# Reading substitutions in a minibinder against an Sm domain-containing protein

The binder covered a target surface made of an exposed β-strand edge, the helix beside it and a patch of positively charged side chains. The target was an Sm domain-containing protein from the TACK group of archaea, and the binder was a 92-residue miniprotein. All structures and binding effects described here were predicted by computation, and none was measured.

Target sequence: MSEDGIASQLLQESVGKIVLVKLKGRRSVKGKIKGFDKQMNIVITEATEVIEQQSNNNDNSEKGKGQEQETQVGDALIRGDNVITIAVL

Starting binder: MSEIEKLFKKFEGASEKEMSKLLNEFFEKQAKGMSFEEQKKLALEIMNEFENYVLEKEEKGEPLDVNLLIGEVILKNGEPSIGFLVAPYKLQ

Predicted complex (target, then binder):
């Protein structure tokens, strides 16, 4: 199977799976892909947004373990030009 | 500079198909002898460095018009592996 076969497999199998989507601005969304189009616009259901922040704020003193900020956002429409990576889990 | 950064330097001037080929070939070479768990860690490192690469290009005013897809694939011999696809925003 050629590299086209691997690419086709990834695209065909992505809908309906849980994915991690890396977005510009060091944001991530985790959820189930409902669909996407040829411009890589993506609809994700039951989405959770994850923001990796530097916890360098004296008001938040000892809570900064990092990478623990997850927010449920419901259904998300993600513009393809903001997507960096789609990782199928 | 890391081996992954050296890989991304080869992306300069490459088409999306060439980027995908380079990524998959790099992964196959680096993953030799790794358990699948170790392979997943390498794929995560590649994902994070690709994010850095894309963001650095944006900061320089040279944004990329591609996305990276990562997922488990099944090789011809039936064994699982990890596949990479670099695709334009508009899929062909």
């Amino acid at each position: 199977m050629s590299e086209d076969g691997i690419a086709s497999q990834l695209l065909q199998e992505s809908v309906g799976k849980i994915v991690l989507v890396k977005l510009k601005g060091r944001r991530s969304v985790k959820g189930k892909i409902k669909g996407f189009d040829k411009q890589m616009n993506i609809v994700i259901t039951e989405a959770t947004e994850v923001i990796e922040q530097q916890s360098n704020n004296n008001d938040n003193s000892e809570k900064g373990k990092g990478q623990e900020q997850e927010t449920q956002v419901g259904d998300a429409l993600i513009r393809g030009d903001n997507v960096i990576t789609i990782a199928v889990l | 500079m890391s081996e992954i950064e050296k890989l991304f330097k080869k992306f300069e001037g490459a088409s999306e198909k060439e980027m995908s080929k380079l990524l998959n070939e790099f992964f196959e070479k680096q993953a030799k002898g790794m358990s699948f768990e170790e392979q997943k860690k390498l794929a995560l490192e590649i994902m994070n460095e690709f994010e850095n690469y894309v963001l650095e290009k944006e900061e320089k005013g040279e944004p990329l018009d591609v996305n990276l897809l990562i997922g488990e694939v099944i090789l011809k011999n039936g064994e699982p592996s990890i596949g990479f696809l670099v695709a334009p925003y508009k899929l062909q």

At the start, binder L68 and I70, in the first strand, formed backbone hydrogen bonds with target I84, I86 and V88. The binder's third helix covered target L20, I84 and T85 and formed salt bridges with target K22, K24 and R26, while its terminal loop reached target K38, M40 and D81.

Each step altered the incumbent, meaning the best design so far. Residues belong to the binder unless marked as the target's.

## Step 1: E72->K and L85->V

E72, in the first strand, had no stable contact with the target, while L85, in the second, rested against target A7. With E72->K and L85->V, predicted affinity was higher, and the variant became the incumbent.

K72 lay against target L10 and V88, despite the like charge of target K17 nearby, and V85 touched target E3, I6 and A7. Broader coverage of the target helix may explain the gain, although neither substitution was tested alone.

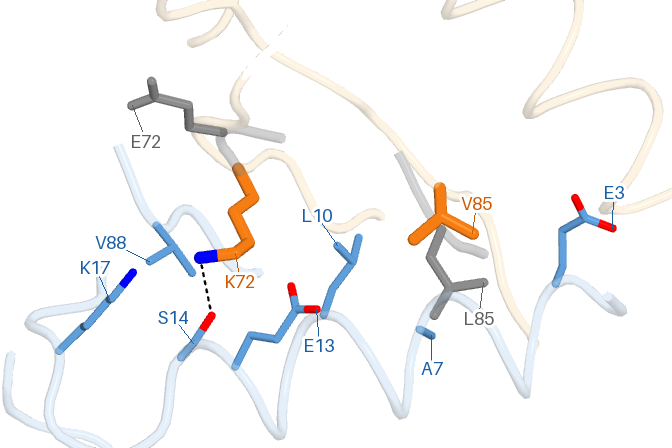
L85->V and E72->K, with old side chains in gray, new ones in orange, and target residues including E3, A7, L10, K17 and V88 in blue. Dashes in these pictures mark polar contacts in a single prediction; the discussion ignores those that don't recur across predictions.

## Step 2: N52->D

N52->D placed a negative charge on a third-helix residue that had hydrogen bonded to target R26. Predicted affinity was essentially unchanged, so the incumbent stayed.

D52 formed a salt bridge with the same arginine. A charged group pays more to shed its water, which may have cancelled the added attraction.

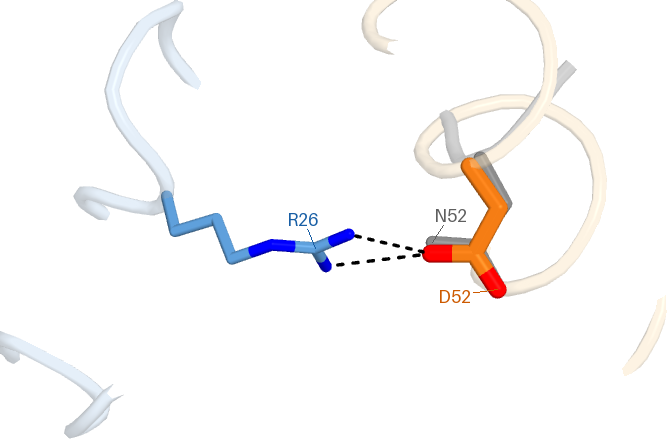
N52->D beside target R26.

## Step 3: K72->Y and L91->F

This step combined K72->Y with L91->F. K72 had touched target L10 and V88, and L91, in the terminal loop, had nestled among target D4, S8, K38 and M40. The pair was expected to reduce affinity and was dropped.

F91 kept the leucine's contacts and added target A7. Y72, however, touched only target L10, and neighbouring V73 lost its backbone hydrogen bond to target V88. Looser strand pairing was a plausible cost, though either substitution could have been responsible.

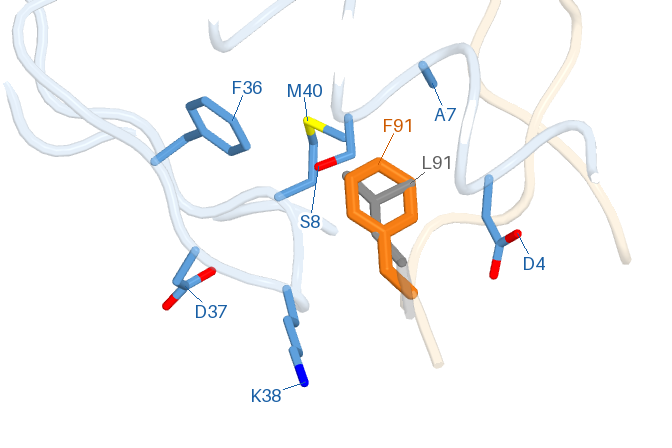
L91->F among target D4, A7, S8, K38 and M40.

## Step 4: N48->D and N52->D

In the third helix, N48 and N52 hydrogen bonded to target K22 and R26, respectively. Making N48->D and N52->D together left predicted affinity about where it was, and neither was kept.

Both hydrogen bonds became salt bridges. As in step 2, charging an existing polar contact seemed to offer little net benefit.

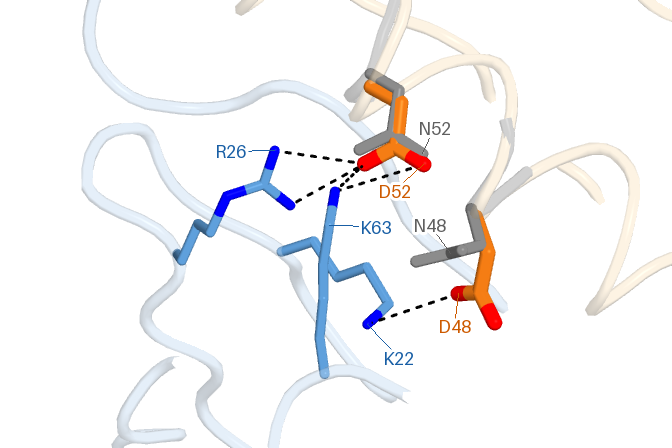
N48->D and N52->D with target K22, R26 and K63.

## Step 5: F50->I and V73->M

F50->I changed a third-helix residue that leaned on target I84. V73->M changed a first-strand residue that touched target L89 and paired with the backbone of target V88. Predicted affinity was lower, and the incumbent stood.

I50 made no lasting contact, and M73 only grazed target V88. Isoleucine probably lacked the ring's reach, and methionine generally suits strands less well than valine, so both may have contributed.

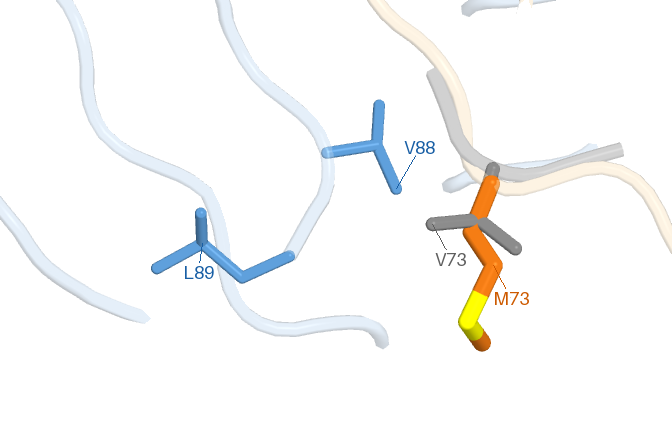
V73->M near target V88 and L89.

## Step 6: M47->W

M47, in the third helix, sat against target T85 and A87. The substitution M47->W was expected to reduce affinity greatly and was discarded.

The variant could not be placed reliably on the target, so no new contacts could be trusted. A flexible methionine may have fitted a space against the target sheet that a large, rigid indole could not.

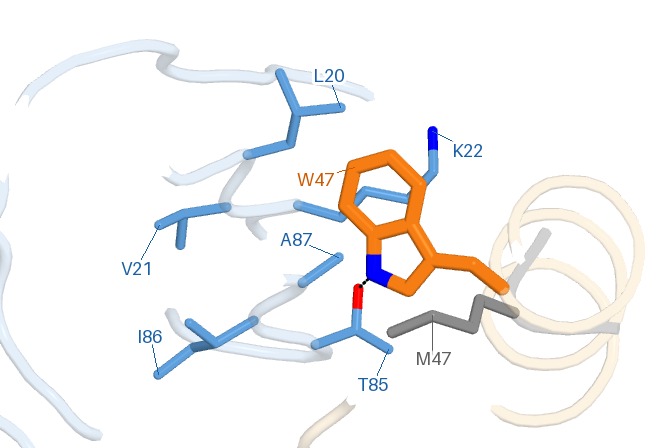
M47->W with target L20, K22, T85 and A87.

## Step 7: L69->P

L69->P altered the first strand where, in the incumbent's model, L69 made backbone hydrogen bonds with target I84 and I86. Predicted affinity fell sharply, and leucine was retained.

No dependable binding arrangement emerged. Proline lacks the backbone amide hydrogen used in strand pairing and restricts the chain's shape, so it probably disrupted the junction between the two sheets.

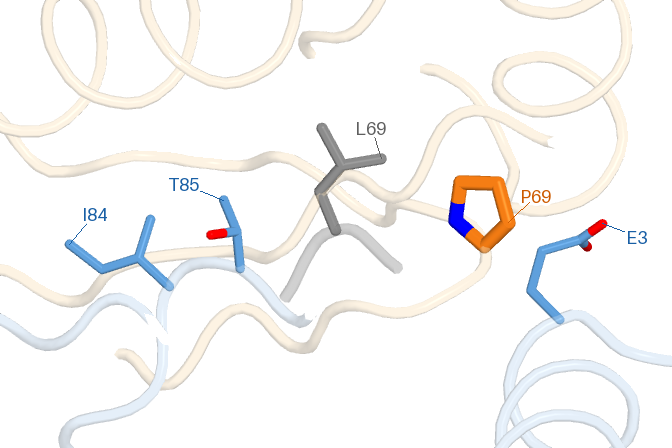
L69->P, with the variant laid onto the earlier design's pose near target E3, I84 and T85.

## Step 8: S20->R and V86->L

S20, in the second helix, and V86, in the second strand, each only brushed target E3. Together, S20->R and V86->L gave much lower predicted affinity and were rejected.

R20 formed a salt bridge with target E3, but E16 and K17 lost their contacts with that residue, and L44 lost target L89. L86 found no steady partner. The new ion pair may have come at the expense of existing packing, although the contacts did not clearly explain so large a drop.

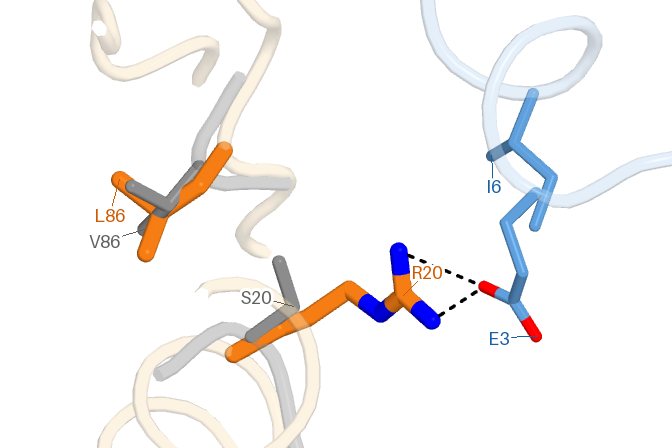
S20->R and V86->L beside target E3 and I6.

## Step 9: L55->E and Y89->K

L55, in the third helix, lay against target R26 and I84, while Y89, in the terminal loop, lay against target G80 and D81. L55->E with Y89->K was expected to enhance affinity, and both were carried forward.

E55 formed a salt bridge with target R26, and E51 regained one with the same arginine. K89 hydrogen bonded to the backbone of target V83. Unlike N52->D, the helix substitution put a charged partner where there had been only nonpolar contact. That may have helped, but its share could not be separated from the lysine's.

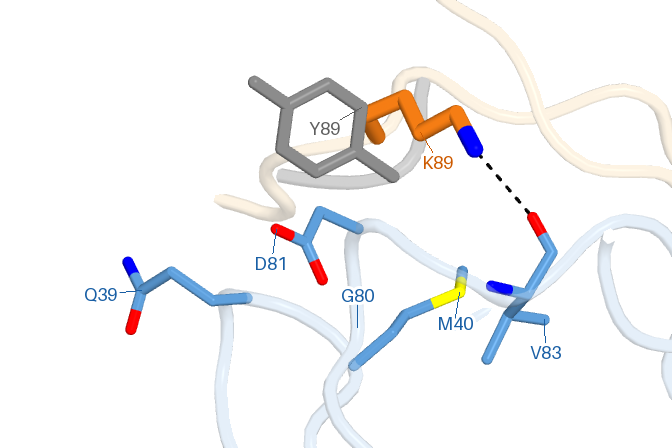
Y89->K with target Q39, M40, G80, D81 and V83.

## Step 10: K89->F

K89->F replaced the loop lysine that bonded to the backbone of target V83. Predicted affinity was far lower, so the lysine stayed.

F89 merely skimmed target K24, K38, Q39, M40 and V83, and the salt bridge between E55 and target R26 disappeared. A phenyl ring cannot donate a hydrogen bond as lysine's amine can, which suggested that polar contact mattered more than bulk here.

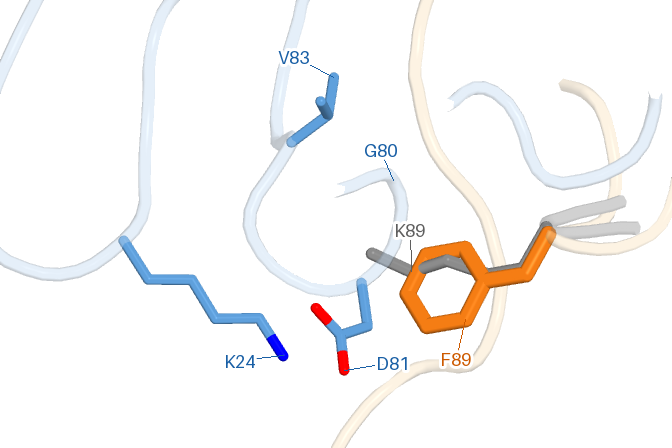
K89->F near target K24, G80, D81 and V83.

## Step 11: E16->R and L91->K

E16->R reversed the charge of a second-helix residue touching target E3. L91->K replaced a leucine that contacted target D4, K38 and M40 and shared a backbone hydrogen bond with target K38. The combination was expected to reduce affinity substantially and was not adopted.

R16 hardly reached target E3, and K91 kept only a glancing contact, with target Q39. Losing the loop's hydrophobic anchor was a likely cause, though it was not isolated.

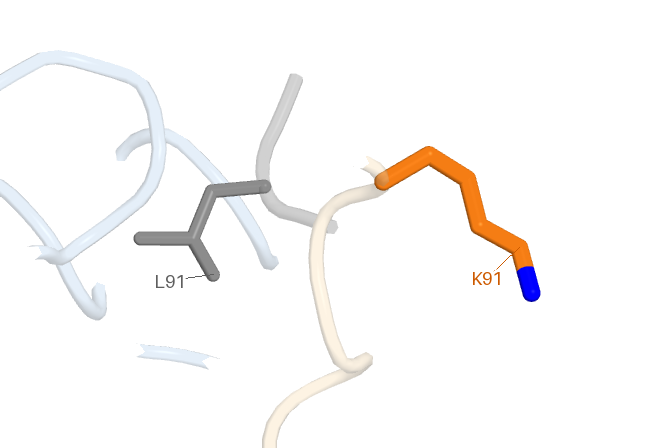
L91->K, with the old binder laid onto the new pose and no target residue close enough to be drawn.

## Step 12: N52->D and G71->A

N52 hydrogen bonded to target R26, and G71, in the first strand, lightly touched target L10, V88 and L89. After N52->D and G71->A, predicted affinity was much lower, and the incumbent remained.

D52 again formed its salt bridge. A71 made backbone hydrogen bonds with target I86 and V88, originally the partners of I70, while V54 lost target I84 and N67 lost target M40. Because N52->D had been neutral in an earlier incumbent, suspicion fell on alanine, which may have shifted the alignment of the paired strands.

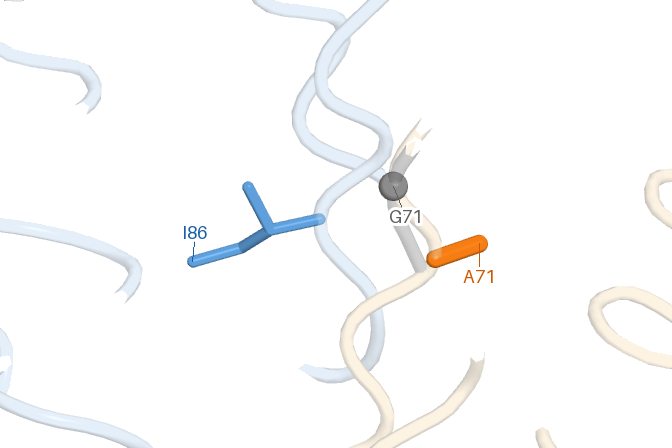
G71->A beside target I86, with the old binder laid onto the new pose.

## Step 13: F50->W and K89->G

F50->W enlarged the ring resting on target I84, and K89->G removed the side chain of the residue bonded to target V83. The variant had lower predicted affinity and was set aside.

W50 hydrogen bonded to the backbone of target I84 in place of the earlier packing, and G89 made only faint contact with target K38, Q39 and M40. Loss of the lysine's bond was consistent with step 10, but tryptophan may also have carried a cost.

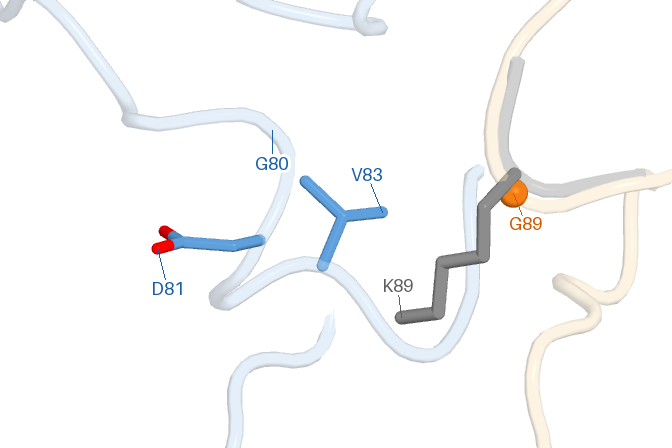
K89->G with target G80, D81 and V83.

## Step 14: G71->Y

G71 had only marginal contact with target L10, V88 and L89. On its own, G71->Y raised predicted affinity and produced a new incumbent.

Y71 settled against target L10, V85 moved from target A7 to target L10, and L91 gained target S8. Covering the target's hydrophobic leucine probably supplied the benefit. The result in step 12 was therefore unlikely to reflect a simple lack of room, since a much larger side chain fitted here.

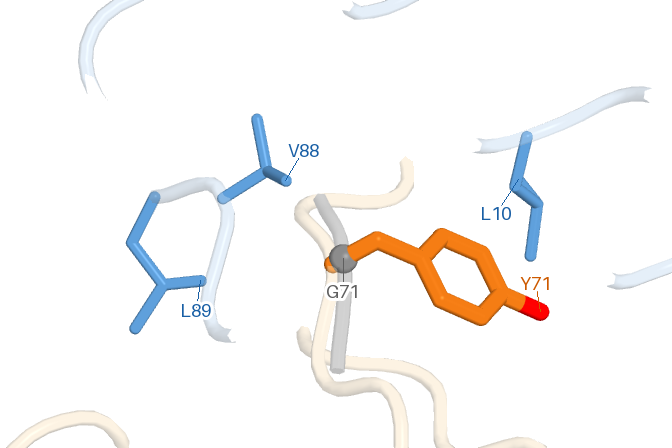
G71->Y near target L10, V88 and L89.

## Step 15: N67->F and K72->P

In the first strand, N67 touched target M40, and K72 shared a backbone hydrogen bond with target V88. N67->F and K72->P made no appreciable difference to predicted affinity, and the incumbent was kept.

F67 contacted target M40 and I86, while P72 rested on target V88 without the hydrogen bond. Added packing may have offset the lost bond. Proline was perhaps easier to accommodate near the end of the paired segment than at the central position 69.

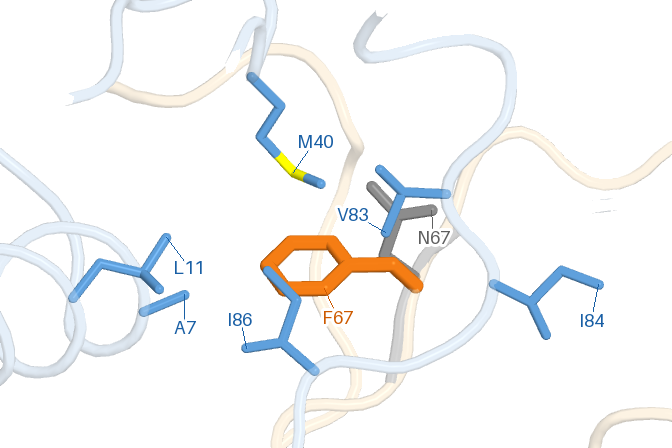
N67->F among target A7, L11, M40, V83, I84 and I86.

## Step 16: E51->Y and E58->D

In the third helix, E51 formed salt bridges with target K22 and R26, and E58 formed one with target K24. E51->Y with E58->D was expected to reduce affinity markedly, and neither was retained.

Y51 touched target K22, L23, R26 and I84 and hydrogen bonded to the target backbone, but the shorter D58 had no stable partner. E55 also lost its salt bridge to target R26. The tyrosine's contacts apparently could not replace the charge network, though the two substitutions were not separated.

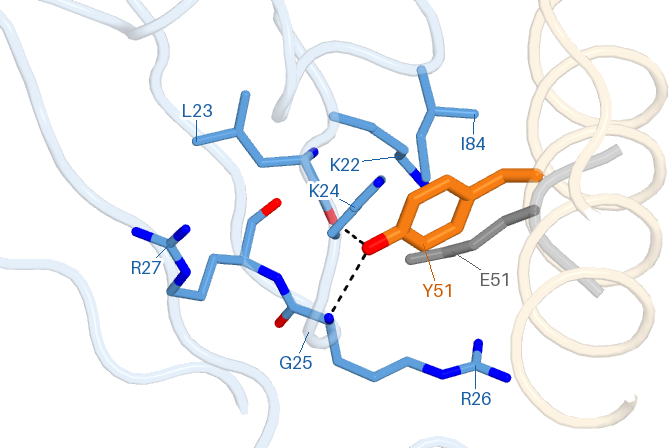
E51->Y with target K22, L23, K24, R26, R27 and I84.

## The resulting design and its lessons

The best design overall came from step 14 and carried L55->E, G71->Y, E72->K, L85->V and Y89->K. Its predicted affinity was much higher than that of the starting binder, and its interface was modelled with confidence.

Final binder: MSEIEKLFKKFEGASEKEMSKLLNEFFEKQAKGMSFEEQKKLALEIMNEFENYVEEKEEKGEPLDVNLLIYKVILKNGEPSIGFVVAPKKLQ

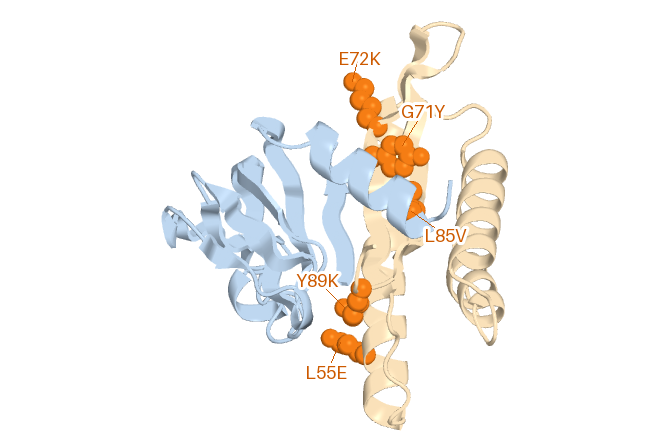
The whole final complex, with the target in pale blue, the binder in pale orange and side chains that differ from the start as orange spheres.

The predictions favored a binder that extended the target's sheet, with L68 and I70 bonded to the backbone of target I84, I86 and V88. Beside that pairing, they favored nonpolar coverage of the target helix around target L10, supplied by L69, V85 and Y71. The tyrosine was the only substitution to improve predicted affinity when tested alone.

On the third helix, the preferred pattern was a flexible methionine at 47, phenylalanine at 50, and glutamates at 51, 55 and 58 reaching target K22, K24 and R26. In the terminal loop, it was a hydrogen-bonding lysine at 89 and a leucine at 91 against target K38 and M40.

The predictions disfavored proline in the middle of the paired strand, tryptophan at 47 and phenylalanine at 89. Paired substitutions also cast doubt on alanine at 71, lysine at 91 and disruption of the glutamate network. An extra salt bridge brought no predicted gain when it merely replaced a hydrogen bond, so a new contact was best judged against whatever it displaced.